User: The target is the arginine repressor from Gemmatimonadota, possibly just one domain of it: MKIQRHAAILRVVRERRIESQDELREALSEEGFVVTQATLSRDIRELGLAKLADPQGGAYYAHPHRAALRPDLAQVLPALLVSVDGVGPLLVLKTASGSAGAVTEALDQAGWGEIMGTIAGDDTVLVITRSQKLREAIASRIEDLVRK

The starting design is a 63-residue minibinder: GPTEAERKIEQFLEAFRDYAELFEKYGLSMTPDEEREVREAYREKRKMGKLAMEAFQKERAQQ

Folding the sequences together gives this model.
């Protein structure tokens, strides 16, 4: 019962963006688990779930281990990157349609200090650096990750 | 002087820095007031990002 409830919590937060305990309670109710807020708060603590601030906005519950298992650039770029271009300090990445967000997420996770910020459209990522020299270095790194 | 795209990108970077500082400051646990502050900063960052991308794409189309 507790084990099955905990497994459901982990599955729900992995598969859905859960921003509040009320949302989590509703999702668990849909799977047949009726829990009080006190029980749910204790479960969250026992499972080591964290409420993570989303760079895209808001906050959501996640298992910290799952967050660390997100696909990295070496997996994302060969699958989704279409082209690399640049203008001055700005790197312009073209991606598969609807995929700019995933590429941006992988770039943010990589933590490259040369990147001042990223902007995602639908199929375009604008990567902002401080200089053309840094942009060229980042472009070279990206091309190396795509090339085997 | 800076182009329209360069100016919008600088505005985006300022909004992005403001958002990132709040995110780092509040970390993994936020009060409702702190969550509201982060959401407002995110909204500003998103607005500036859309304007910067639009200005950038217009500038490239005029080449």
């Amino acid at each position: 019962m507790k084990i099955q409830r905990h497994a459901a919590i982990l599955r729900v937060v992995r598969e859905r963006r859960i921003e509040s305990q009320d949302e989590l309670r509703e999702a668990l109710s849909e799977e047949g688990f009726v829990v009080t807020q006190a029980t749910l708060s204790r479960d969250i603590r026992e499972l080591g779930l964290a409420k993570l601030a989303d760079p895209q906005g808001g906050a959501y519950y996640a298992h910290p281990h799952r967050a660390a298992l997100r696909p990295d650039l070496a997996q994302v770029l060969p699958a989704l990157l279409v082209s690399v271009d640049g203008v001055g300090p700005l790197l312009v990445l073209k991606t598969a349609s609807g995929s700019a967000g995933a590429v941006t997420e992988a770039l943010d996770q990589a933590g490259w200090g040369e990147i001042m910020g990223t902007i995602a459209g639908d199929d375009t990522v604008l990567v902002i650096t401080r200089s053309q020299k840094l942009r060229e270095a980042i472009a070279s790194r990206i091309e190396d990750l795509v090339r085997k | 002087g800076p182009t329209e795209a360069e100016r919008k990108i600088e505005q985006f970077l300022e909004a992005f820095r403001d958002y990132a500082e709040l995110f780092e400051k509040y970390g993994l646990s936020m009060t409702p007031d702190e969550e509201r502050e982060v959401r407002e900063a995110y909204r500003e960052k998103r607005k500036m990002g859309k304007l910067a991308m639009e200005a950038f794409q217009k500038e490239r189309a005029q080449q």

How does it sit?

Expert: Its two helices lie against a largely hydrophobic patch of target strands. From helix 1, Ile9 meets target Leu90, Leu126 and Ile128, Phe12 meets Ile119 and Ile128, and Leu13 meets Met116 and Ile128. From helix 2, Met53 rests on target Ile119 and Thr124, Phe56 covers Leu90, Val92 and Leu126, and Arg60 forms a salt bridge with Asp85. All structures here are modeled, so every binding effect is a prediction rather than a measurement.

User: What is the net effect of the binder mutation Phe16Lys?

Expert: A large predicted gain. On helix 1, Phe16 only grazes target Met116. With the pose shifted, lysine hydrogen-bonds to that residue's backbone and lies against Gly117. A flexible chain with a polar tip plausibly suits exposed backbone better than a ring does. This variant becomes the running best.

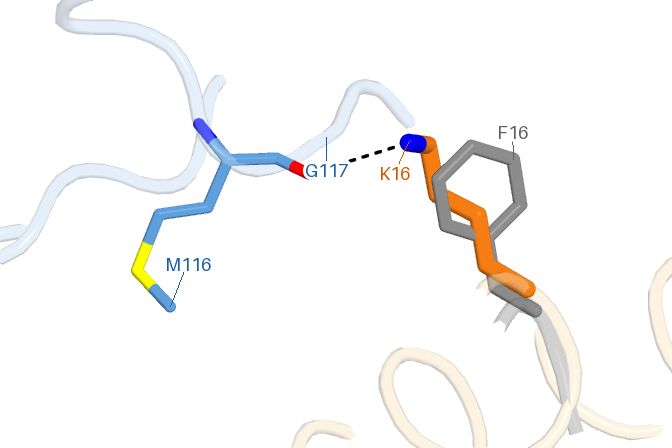
Phe16Lys beside target Met116 and Gly117, with the old side chain gray, the new one orange and target residues blue. In every panel, a dashed line is a polar contact in that particular model; the text counts only contacts that most of the models share.

User: Verdict on Phe12Trp/Glu35Asn/Gly49Trp?

Expert: Strongly detrimental in the prediction, with no reliable placement on the target. Phe12 and, more loosely, helix 2's Gly49 border target Ile119, so tryptophans may crowd it. Removing Glu35's like charge near target Glu19 brings no rescue.

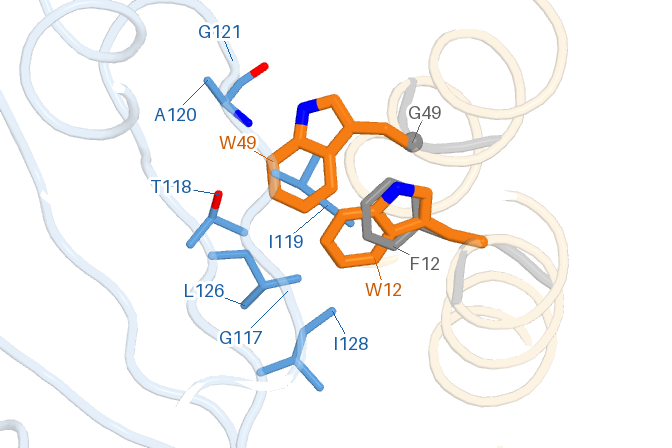
Phe12Trp and Gly49Trp overlaid on the earlier pose, near target Ile119 and Ile128.

User: Does Ile9Val/Ser29Tyr make the binder less sticky?

Expert: Yes, it is predicted to be less sticky. The pose moves, and the shorter valine keeps target Ile128 but loses Leu90 and Leu126, a likely cause. Loop position 29 has no lasting contact either way.

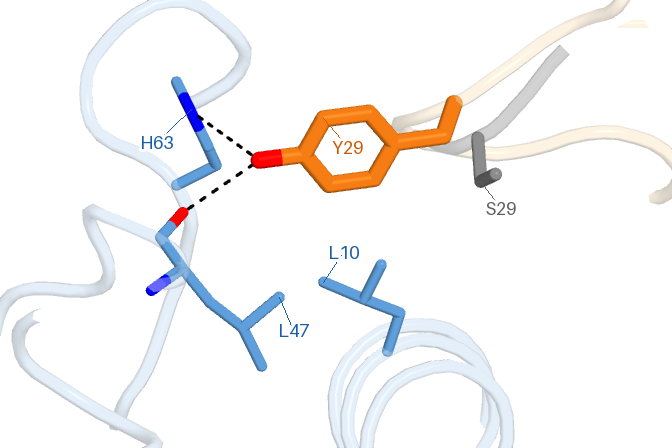
Ser29Tyr with target Leu10, Leu47 and His63.

User: What does Ile9Leu/Leu28Asn do to binding overall?

Expert: The models give a net loss. Leucine keeps target Leu90 and Ile128 but loses Leu126, the binder shifts, and Lys16's hydrogen bond disappears. Loop position 28 stays unengaged, so the altered branching at 9 may be responsible.

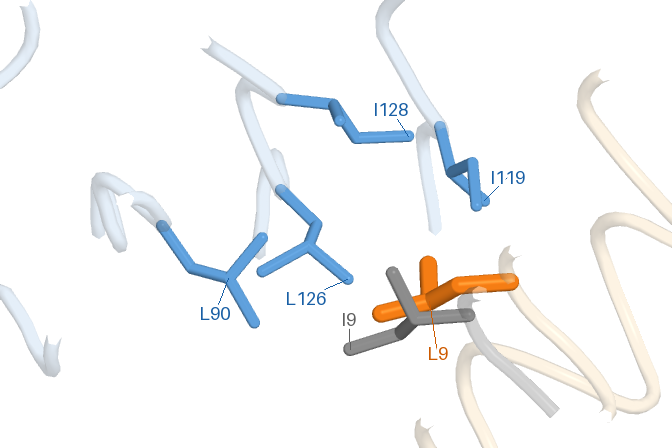
Ile9Leu among target Leu90, Ile119, Leu126 and Ile128.

User: Your verdict on Ile9Met/Glu35Asp?

Expert: Heavily detrimental, as modeled. In a shifted pose, Asp35 trades repulsion from target Glu19 for a salt bridge with Lys51, but Met9 retains only Leu90. Isoleucine's shape seems to fit best, though no variant changes it alone.

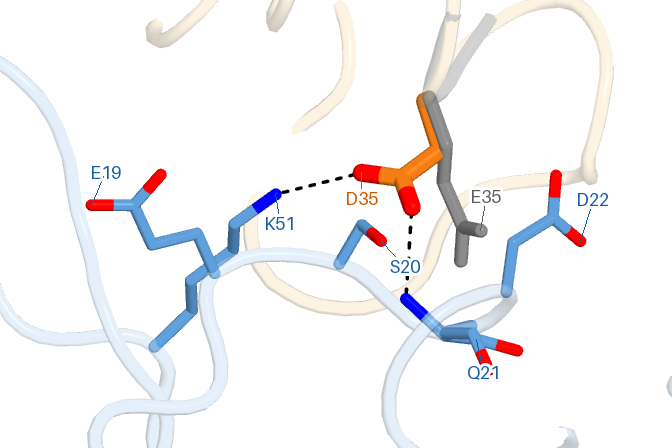
Glu35Asp near target Glu19 and Lys51.

User: Is the Leu13Tyr/Glu35Lys/Tyr42His variant less sticky?

Expert: Yes, far less by prediction, and its position becomes uncertain. Tyrosine may fit poorly where Leu13 meets the greasy target Met116 and Ile128. Reversing the charge near target Glu19 does not save it, and helix 2's Tyr42 has no stable contact to lose.

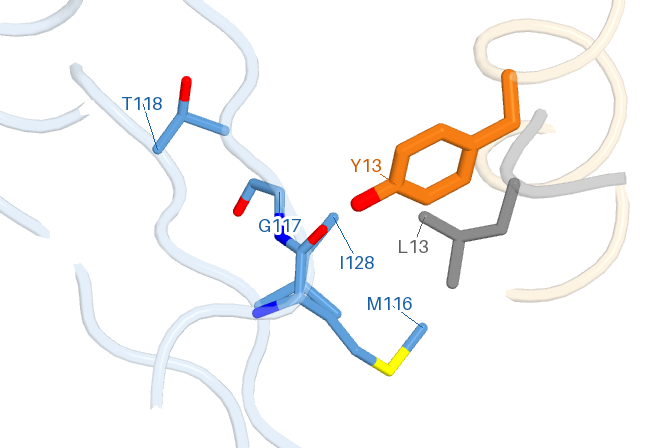
Leu13Tyr near target Met116 and Ile128.

User: What is the net effect of Phe56Met?

Expert: A large computed loss, leaving no dependable pose. In the running best, Phe56 spans target Val87, Leu90, Val92 and Leu126. Methionine is also hydrophobic, so the ring's breadth and rigidity probably matter.

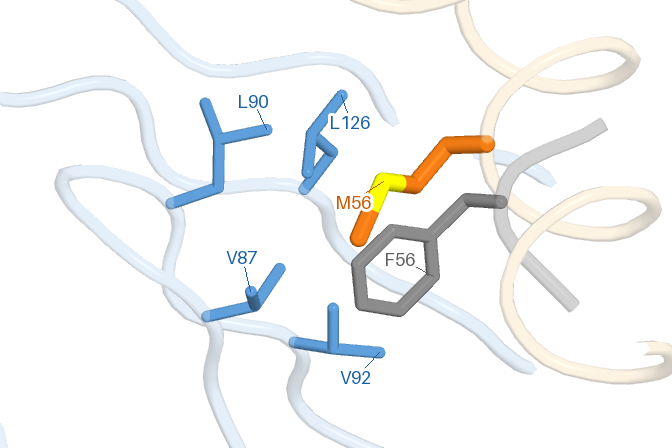
Phe56Met with target Val87, Leu90, Val92 and Leu126.

User: Verdict on Leu28Gln/Ser29Lys?

Expert: Predicted to be about neutral. Both are loop positions without firm contacts. The pose shifts and Gln28 brushes target Arg17 and Gln56, apparently too lightly to matter. The running best is unchanged.

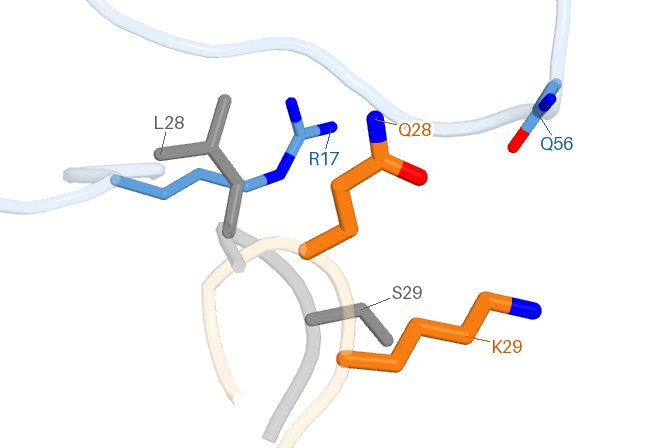
Leu28Gln/Ser29Lys near target Arg17 and Gln56.

User: Does Phe23Asn/Phe56Pro reduce stickiness?

Expert: Yes, a steep drop is expected, and the binder finds no clear seat. Proline removes the ring covering the patch around target Val92 and may distort helix 2. Phe23, on helix 1, holds no steady contact, though its replacement could also contribute.

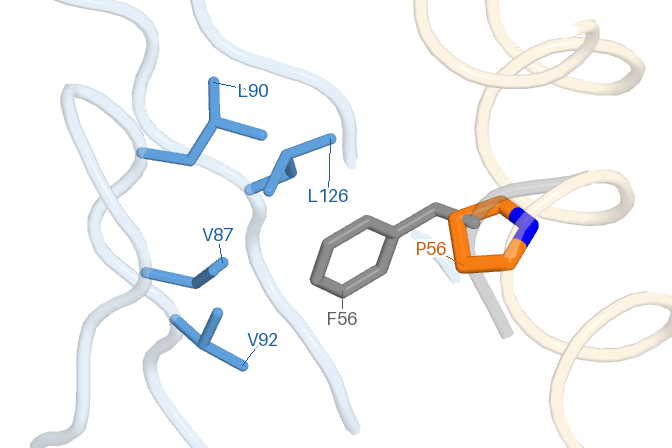
Phe56Pro overlaid on the earlier pose, by target Val87, Leu90, Val92 and Leu126.

User: What is the net effect of Lys8Arg?

Expert: Essentially none is predicted, and it is not kept. This helix 1 position stays positive and unengaged. Lys16's hydrogen bond to target Met116 vanishes, suggesting that bond alone does not explain lysine's advantage there.

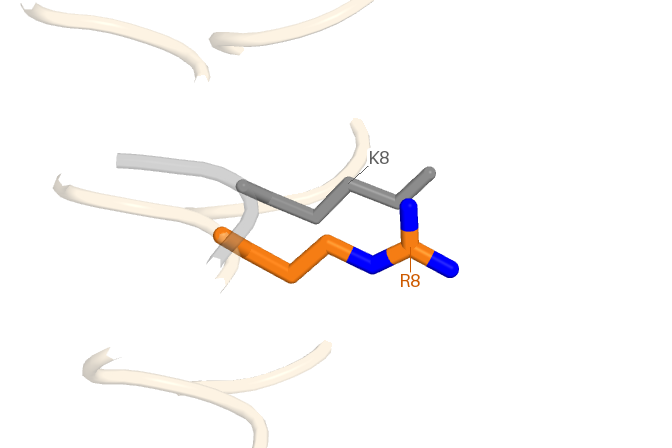
Lys8Arg, with no target residue close enough to draw.

User: How do you judge Phe12Leu/Leu13Lys/Arg39Gln?

Expert: Very detrimental in the models, with no trustworthy arrangement. Position 12 loses its ring against target Ile119 and Ile128, while 13 brings a charge toward Met116 and Ile128. Either could be costly. Arg39, on helix 2, has no regular target partner.

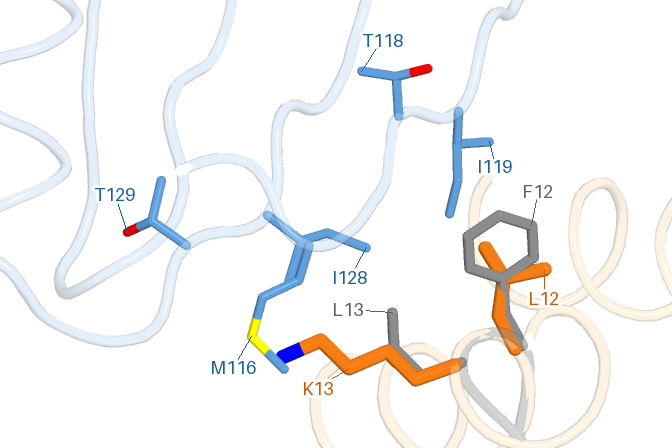
Phe12Leu and Leu13Lys overlaid on the earlier pose, near target Met116, Ile119 and Ile128.

User: Does the binder lose stickiness with Phe12Lys/Lys45Ala?

Expert: Yes, a great deal by prediction, and its placement is unresolved. Helix 2's Lys45 is not holding the target, so suspicion falls on swapping Phe12's ring for a charge against target Ile119 and Ile128.

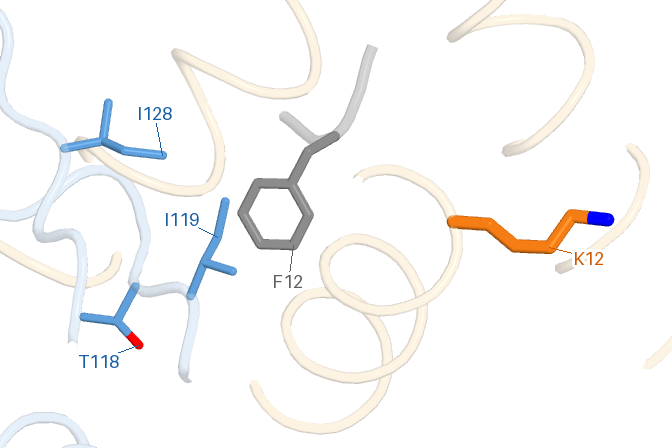
Phe12Lys overlaid on the earlier pose, near target Thr118, Ile119 and Ile128.

User: What is the net result of Tyr19Val?

Expert: Little or no computed change. Neither side chain at this helix 1 position engages the target steadily. The running best still carries only Phe16Lys.

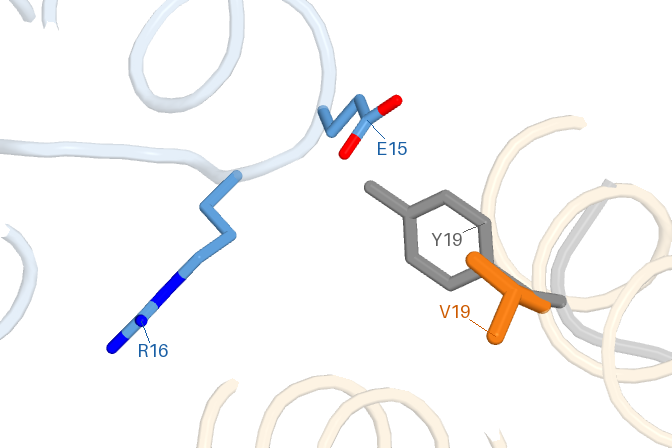
Tyr19Val near target Glu15 and Arg16.

User: Verdict on Tyr19Val/Phe23Leu/Met30Gln?

Expert: Beneficial, the models say, and all three mutations join the running best. None makes a lasting target contact before or after, so contacts do not explain it. Since Tyr19Val alone is neutral, the gain presumably involves Leu23 on helix 1, Gln30 in the loop, or the combination.

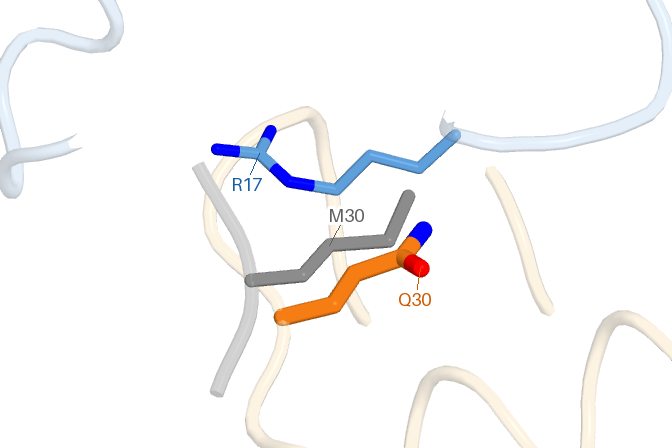
Met30Gln near target Arg17.

User: Is the binder less sticky with Phe56Ile?

Expert: Yes, much less in the prediction, with no settled binding mode. Like methionine and proline, isoleucine probably cannot match the ring's coverage of target Val87, Leu90, Val92 and Leu126.

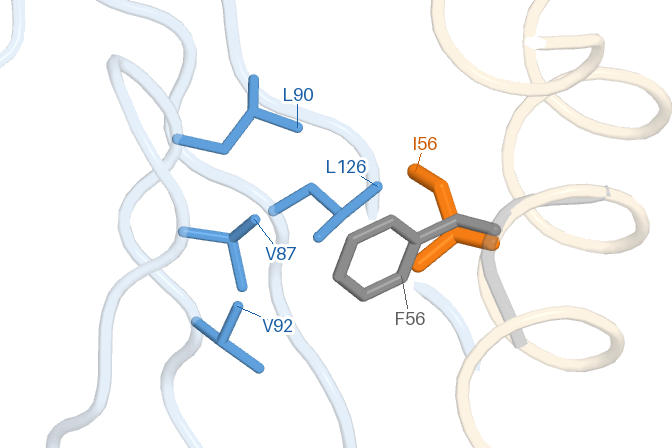
Phe56Ile overlaid on the earlier pose, by target Val87, Leu90, Val92 and Leu126.

User: What is the net effect of Leu28Lys/Asp33Glu?

Expert: A predicted gain, and both mutations are carried forward. The pose shifts, but neither loop position 28 nor helix 2's position 33 holds the target before or after, leaving the cause unclear.

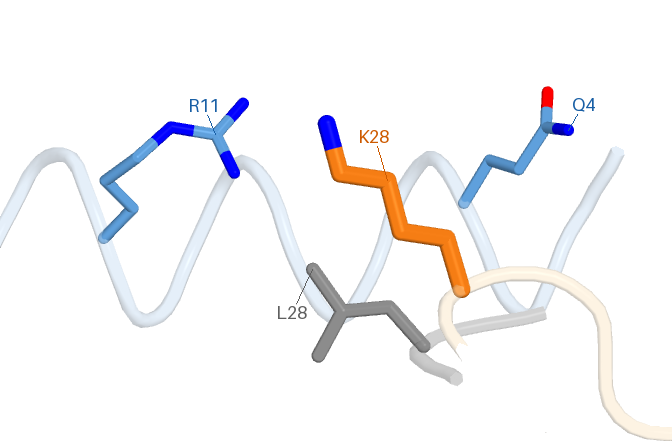
Leu28Lys near target Gln4 and Arg11.

User: Which design comes out best overall?

Expert: The Phe16Lys/Tyr19Val/Phe23Leu/Leu28Lys/Met30Gln/Asp33Glu variant, with a confidently modeled interface and far better predicted binding than the start: GPTEAERKIEQFLEAKRDVAELLEKYGKSQTPEEEREVREAYREKRKMGKLAMEAFQKERAQQ

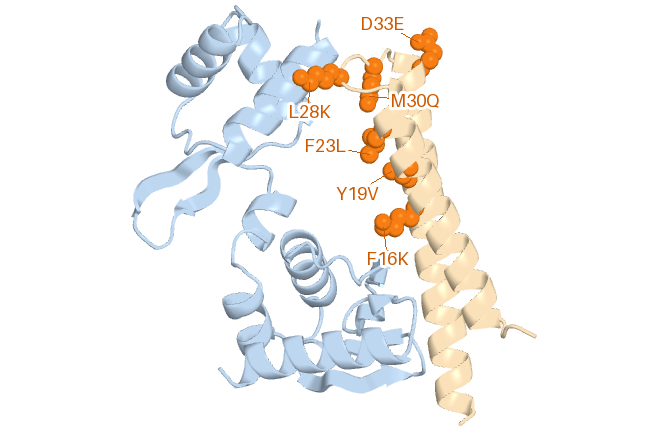
The final complex, with the target pale blue, the binder pale orange and side chains that differ from the start as orange spheres.

User: So what does this target want from a binder?

Expert: The predictions favor close-fitting hydrophobic side chains over its strands. On helix 1, that means Ile9 against target Leu90 and Ile128, Phe12 against Thr118, Ile119 and Ile128, and Leu13 against Met116 and Ile128. Lysine beats phenylalanine at 16, where it lies on target Gly117, although its hydrogen bond is absent from the final model.

On helix 2, they favor Phe56's ring over target Val87, Leu90, Val92 and Leu126. Met53 on target Ile119 and Thr124, and Arg60 paired with Asp85, also carry the interface, but neither is varied.

The models argue against replacing Phe56, even with another hydrophobic residue. They also disfavor resizing, reshaping or adding charge at 9, 12 and 13, though those mutations always come with others. The loop and nearby noncontacting positions leave more room for change.